Interviewer: Our nanobody covers a mostly helical surface of the bacterial large ribosomal subunit protein uL22, where charged and nonpolar side chains mingle.

The target sequence is: MTVKAKTKNIGISVKKLRPYVNLIRGKKAVDALNMLSFMNSSPSETLIELIKSAMANAESSQYGVKEDLIISTIYADKSTTIRRWRARARGRAGTFNRPQSHIYVELKDENFIEGEE

The starting nanobody is: DVQLVESGGGLVQAGGSLRVSCAASGRIARILDMGWFRQAPGKEREFVAAIYSVNGKTYYADSVKGRFTISRDSAKNTVYLQMNSLKPEDTAVYYCAAALYLSTRSVPLESGYGYWGQGTQVTVSS

In silico complex, binder last:
Amino acid sequence: MTVKAKTKNIGISVKKLRPYVNLIRGKKAVDALNMLSFMNSSPSETLIELIKSAMANAESSQYGVKEDLIISTIYADKSTTIRRWRARARGRAGTFNRPQSHIYVELKDENFIEGEE
Amino acid sequence: DVQLVESGGGLVQAGGSLRVSCAASGRIARILDMGWFRQAPGKEREFVAAIYSVNGKTYYADSVKGRFTISRDSAKNTVYLQMNSLKPEDTAVYYCAAALYLSTRSVPLESGYGYWGQGTQVTVSS
């Protein structure tokens, strides 16, 4: 059993997010928050918010202990590219690519799952 | 990097009202959980109120519940404590405090806050 959170359509590319995602994968949630808090970037702020949302979801579900939550799964994927169109002209439409990302996180407390069944 | 600056303290008569403010600066200020503590002369610092960034949930110490209201202006990264029906025992230095994440299962402990302001004096006369 895990607790999850997701944020969609973040205006940060997957390429910019990936180093931060890789850094915190497998870390305790509280340690990840502390590490990210010393970084001065939009990706780190976005990840702090996401991890806090997942921790709040865990507390709402009475799942695990704050200090024992581990980031068991985290990844960023490309989202739908935002495109703007005028009334359709014949032929190829002009597009304005604005890359966006989805970020998905799961938290797990190894000490809690054993009683699930 | 995170700085908290309190303002709005002063002298007020018993039964009166006062609002103190805490302006948070720094890149992560808008996503911190925030709260107020107070310390009367010769006493230990005690929890007053907290507000969480994720859902805006609030917590109050029993001694102030129903009289004090904590609120947040996310656009200004400012937290307010509206203090009504003030009593002389509310006289204290009021400290703003902040944390990356506070548990919502229990009243937040002082040890859970990593950032502190310098405090503002509130004095309630008889």

How do the two meet?

Designer: All structures and outcomes here are computed predictions, with nothing measured experimentally. Numbering runs sequentially along each chain, without an antibody scheme. The binder's CDR1 faces target E45, I48 and E49, CDR2 meets K52, and CDR3 reaches L33, S37, M55, E59 and K66.

Interviewer: What does L to H at position 100, in CDR3, do?

Designer: The variant is a far poorer predicted binder. Leucine rests against target L33 and S37, its backbone hydrogen bonding to K52. Histidine yields no reliable pose, so I can only infer that a polar ring fits this spot badly.

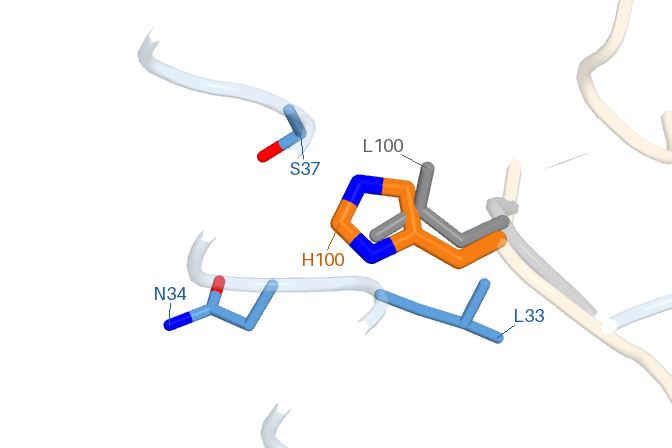
L to H at binder position 100, with the old side chain gray, the new one orange, and target L33, N34 and S37 blue. Only one of the repeated predictions is pictured each time, with dashes for its possible hydrogen bonds; the description keeps to bonds found in a majority of the models.

Interviewer: And I to N at position 31, in CDR1?

Designer: Predicted affinity is essentially unchanged. Asparagine loses isoleucine's contact with target E49 but keeps the packing on I48 and the backbone hydrogen bond to K52, which may be enough. The starting design remains the current lead.

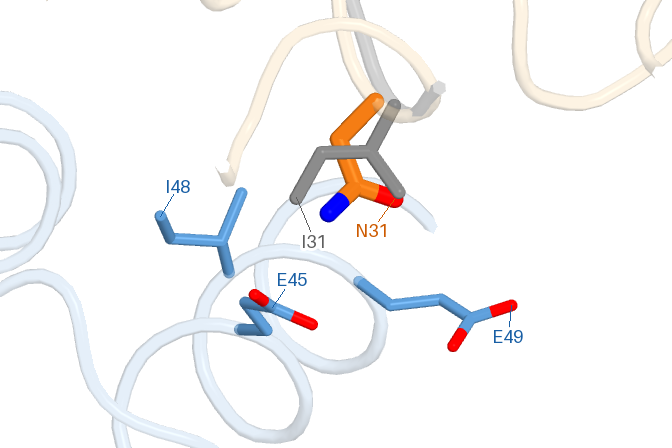
I to N at position 31, beside target E45, I48 and E49.

Interviewer: What about I to T at position 28, in the same loop?

Designer: That is computed to be unfavorable. Isoleucine only grazes target S37, E45 and I48, yet with threonine the complex has no dependable pose. Such light contacts hardly explain it; perhaps the larger nonpolar side chain supports the loop.

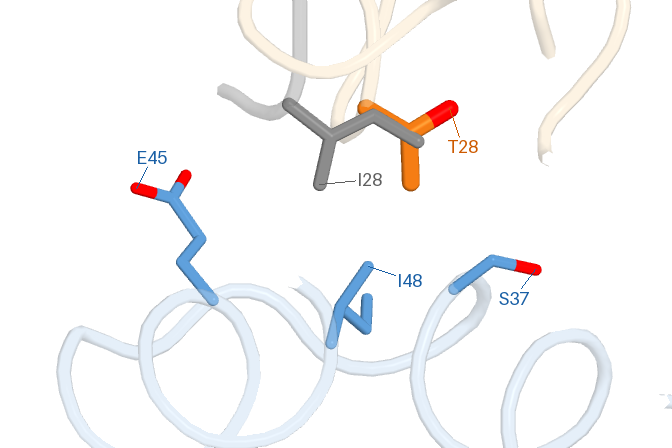
I to T at position 28, near target S37, E45 and I48.

Interviewer: How does Y to F at position 101, in CDR3, fare?

Designer: Predicted affinity increases, and this becomes the current lead. Tyrosine packs on target K52, M55 and K66 and hydrogen bonds to E59 and the M55 backbone. Phenylalanine gives up those bonds and the K52 contact, but lies against M55, A56 and K66, keeping its backbone bond to K66. The site seems to prefer a purely nonpolar ring, although binder R27 also shifts toward target S37 and F38.

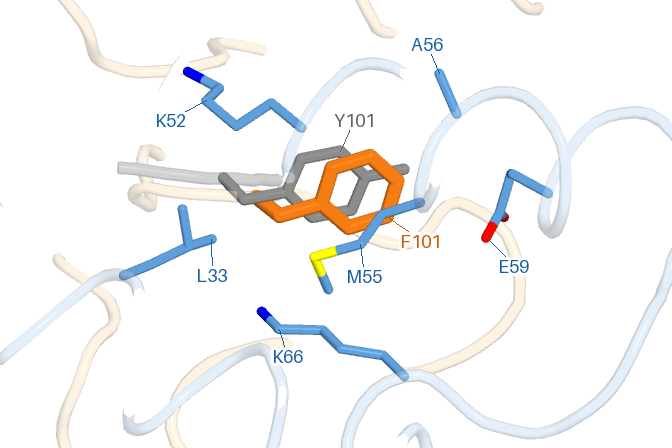
Y to F at position 101, among target L33, K52, M55, A56, E59 and K66.

Interviewer: Nearby, what comes of S to L at position 103?

Designer: It makes a poorer predicted binder. Serine hydrogen bonds to target E59 and touches K66. Leucine contacts K66 and E67 but has no hydroxyl for E59. A small polar residue probably suits these charged surroundings better.

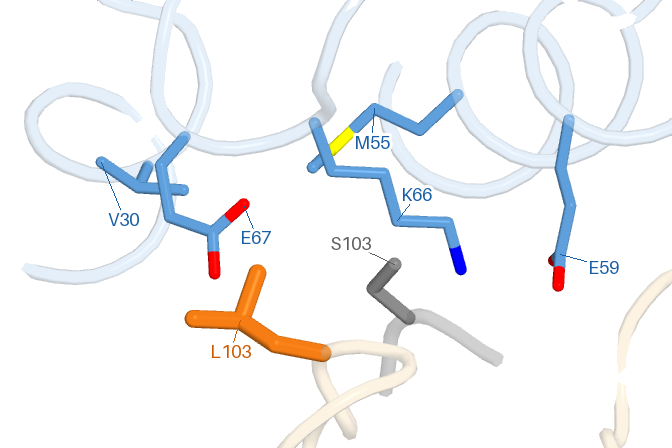
S to L at position 103, with target V30, M55, E59, K66 and E67.

Interviewer: What happens with F to A at position 101?

Designer: Predicted affinity decreases sharply. Alanine retains the backbone bond to target K66 and contact with M55, but loses the packing on A56 and K66. Alongside the tyrosine result, this suggests that the ring's bulk matters and its hydroxyl is dispensable.

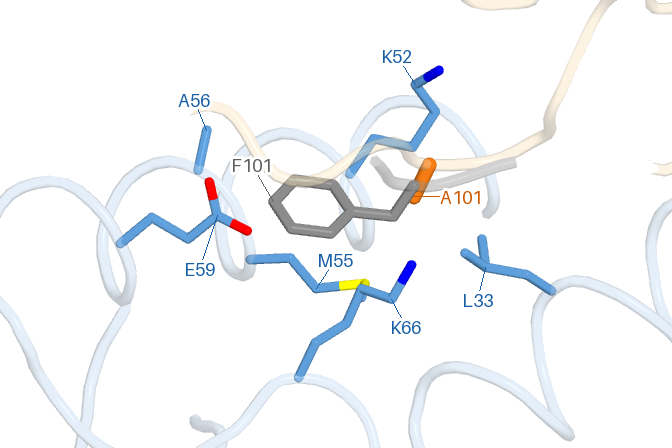
F to A at position 101, among target L33, K52, M55, A56, E59 and K66.

Interviewer: In CDR2, what about Y to N at position 52?

Designer: The substitution is computed to be strongly unfavorable. Tyrosine leans on target A56 in the current lead, while the asparagine variant cannot be placed with confidence. A small polar side chain may lack the nonpolar bulk needed here.

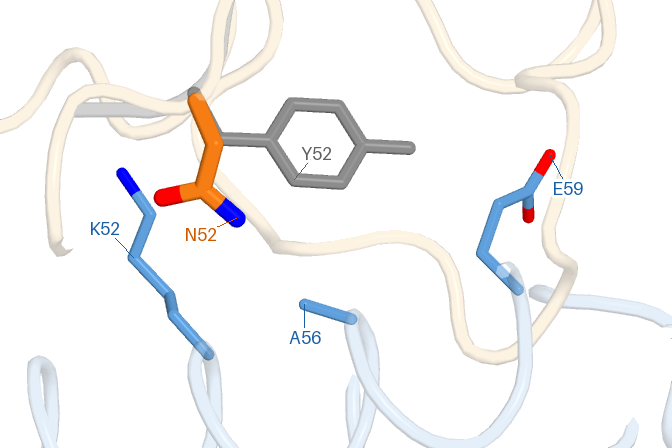
Y to N at position 52, with the variant overlaid on the earlier design's pose near target K52, A56 and E59.

Interviewer: How about L to I at position 100?

Designer: This variant is a poorer predicted binder. Isoleucine keeps target L33 and the backbone bond to K52 but loses leucine's contact with S37. Both are equally large and nonpolar, so branching closer to the backbone probably spoils the fit.

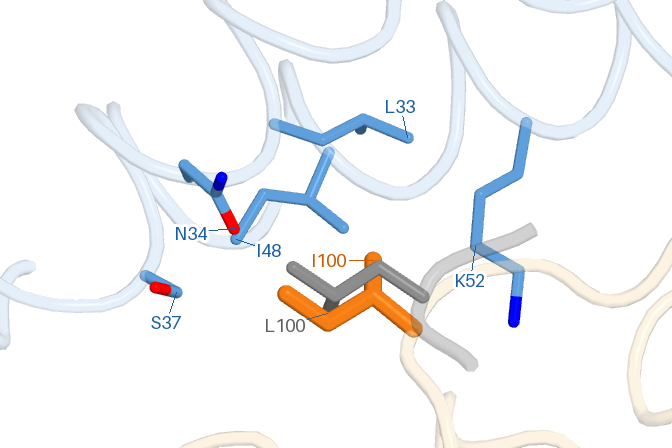
L to I at position 100, beside target L33, N34, S37, I48 and K52.

Interviewer: And I to L at position 31?

Designer: This gives a better predicted binder, which takes over as the current lead, carrying F101 with it. In the previous lead, I31 offers just its backbone bond to target K52. Leucine keeps that and packs on E45, I48 and E49, while binder R27 settles against target N40, S41 and E45. Branching farther out apparently lets it reach the helix.

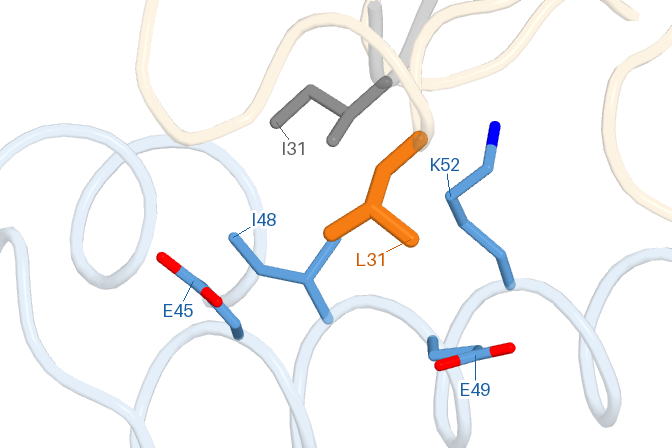
I to L at position 31, beside target E45, I48, E49 and K52.

Interviewer: What does V to G at position 107, in CDR3, change?

Designer: It is computed to be about neutral, so valine stays. Neither residue touches the target consistently. Binder S103 and R105 lose hydrogen bonds to target E59 and the G64 backbone, at no evident cost.

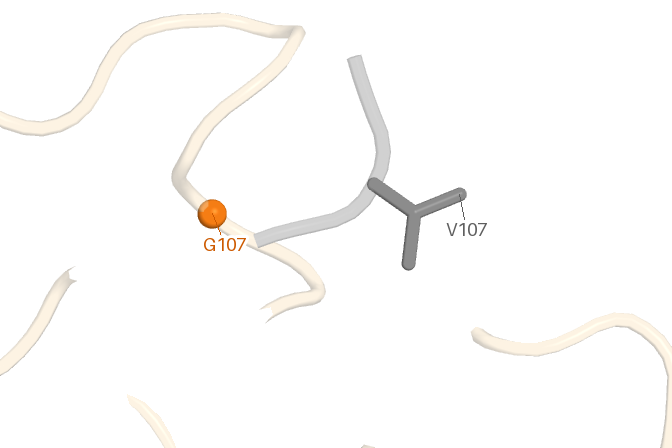
V to G at position 107, with the old binder overlaid on the new pose and no target residue close enough to draw.

Interviewer: What about T to P at position 104, also in CDR3?

Designer: Predicted affinity decreases greatly. Threonine hydrogen bonds to target E59 through both its side chain and its backbone. Proline has neither a hydroxyl nor a backbone NH and merely rests against E59. Binder F101 also loses contact with target K52 and E59, so the disturbance seems to spread along the loop.

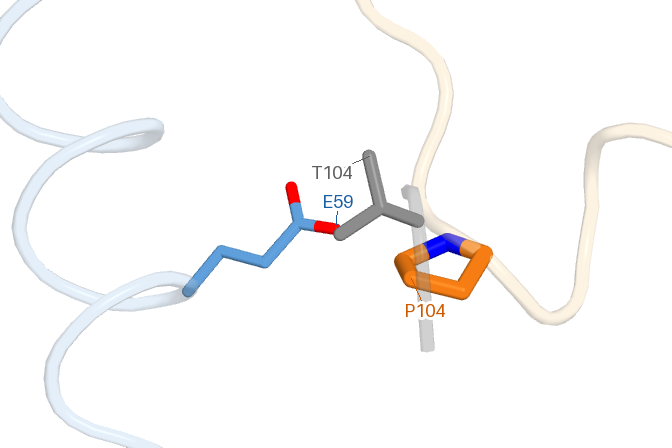
T to P at position 104, next to target E59.

Interviewer: How does L to K at position 31 turn out?

Designer: It is computed to be unfavorable. Lysine forms a salt bridge with target E45 and keeps the backbone bond to K52, but gives up packing on I48 and E49. Binder R27 loses its own bridge to E45, so the new charge seems only to displace an existing partner. New contacts from binder Y113 evidently do not compensate.

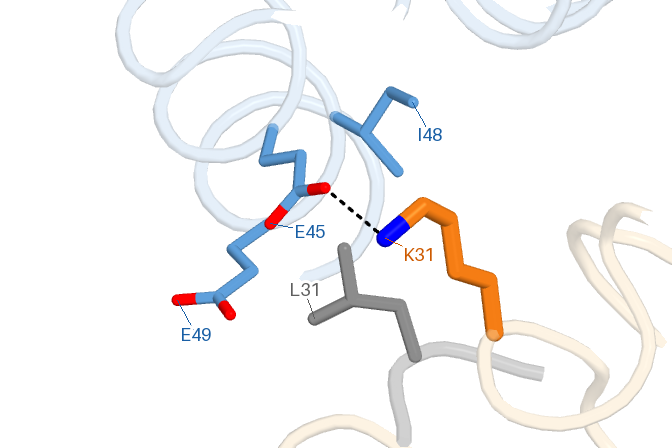
L to K at position 31, beside target E45, I48 and E49.

Interviewer: And Y to L at position 52?

Designer: Predicted affinity increases, making this the current lead. By now tyrosine only brushes target A56 and E59, and leucine has no persistent target contact, so the contacts do not explain the gain. Given the asparagine result, a sizeable nonpolar residue may help shape the binder's loops.

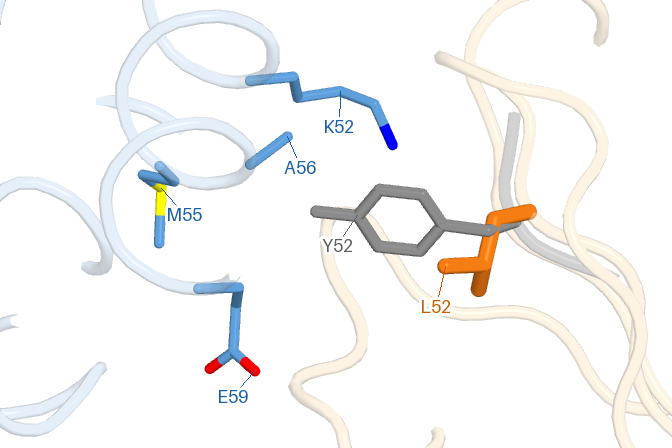
Y to L at position 52, near target K52, M55, A56 and E59.

Interviewer: What follows from L to F at position 100?

Designer: The result is a much poorer predicted binder. Phenylalanine keeps leucine's contacts with target L33, S37 and K52, but neighboring binder F101 loses its packing on target K52 and E59. The larger ring may nudge the loop aside. With histidine and isoleucine also unfavorable, the site seems to want leucine's particular shape.

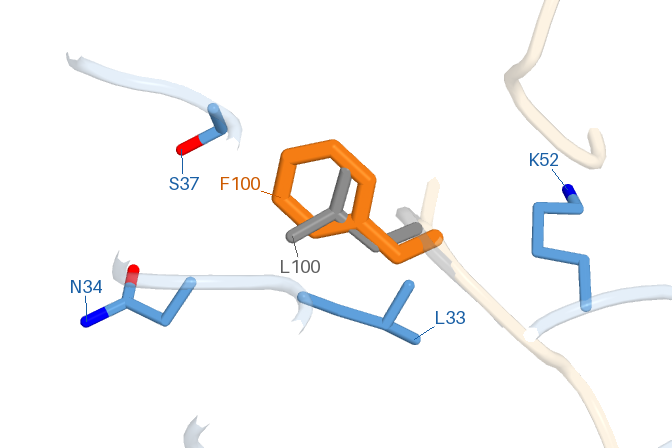
L to F at position 100, beside target L33, N34, S37 and K52.

Interviewer: What about T to D at position 104?

Designer: Predicted affinity decreases. Aspartate preserves the backbone bond to target E59 but replaces threonine's side-chain bond with a negative charge close to that glutamate, which probably repels it. Keeping the backbone bond may be why it costs less than proline.

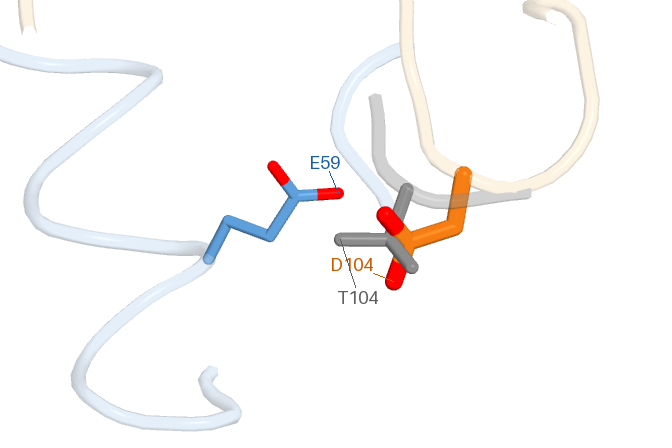
T to D at position 104, next to target E59.

Interviewer: And L to S at position 109, in CDR3?

Designer: Predicted affinity stays about level, and leucine is kept. Neither side chain makes lasting contact with the target. Binder L100 gains a contact with target N34, without apparent benefit.

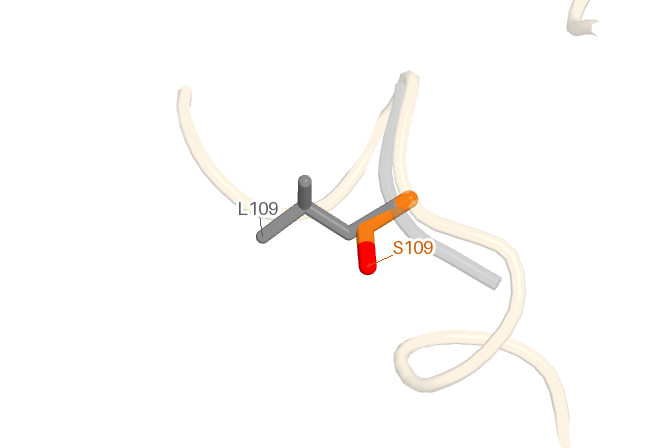
L to S at position 109, with no target residue near enough to be shown.

Interviewer: Which design comes out best overall?

Designer: The one combining Y to F at position 101, I to L at position 31 and Y to L at position 52. It is a far better predicted binder than the start, with a confidently modelled interface.

Its sequence is: DVQLVESGGGLVQAGGSLRVSCAASGRIARLLDMGWFRQAPGKEREFVAAILSVNGKTYYADSVKGRFTISRDSAKNTVYLQMNSLKPEDTAVYYCAAALFLSTRSVPLESGYGYWGQGTQVTVSS

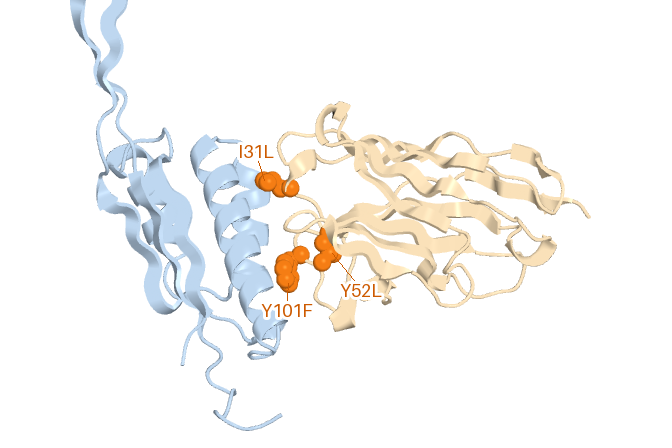
The whole final complex, with the target pale blue, the binder pale orange, and side chains that differ from the start as orange spheres.

Interviewer: So what does this target want from a binder?

Designer: The predictions favor closely fitting nonpolar side chains: leucine at binder position 100 against target L33 and S37, phenylalanine at 101 across M55, A56 and K66, and leucine at 31 along E45, I48 and E49. Isoleucine at 28 and leucine at 52 are also favored, despite little direct contact.

Around them, the predictions favor small hydroxyl-bearing residues at 103 and 104, facing target E59. The modelled interface also pairs binder R27 with target E45 and R30 with E49, while binder D33, S53 and the backbones of 31 and 100 hold target K52. Those charged residues and S53 are never substituted, so their individual worth is unknown.

The predictions disfavor rings or isoleucine at 100, lost bulk at 101, small polar residues at 28 or 52, leucine at 103, proline or a negative charge at 104, and a lysine at 31 competing for target E45. Positions 107 and 109 appear tolerant of smaller residues.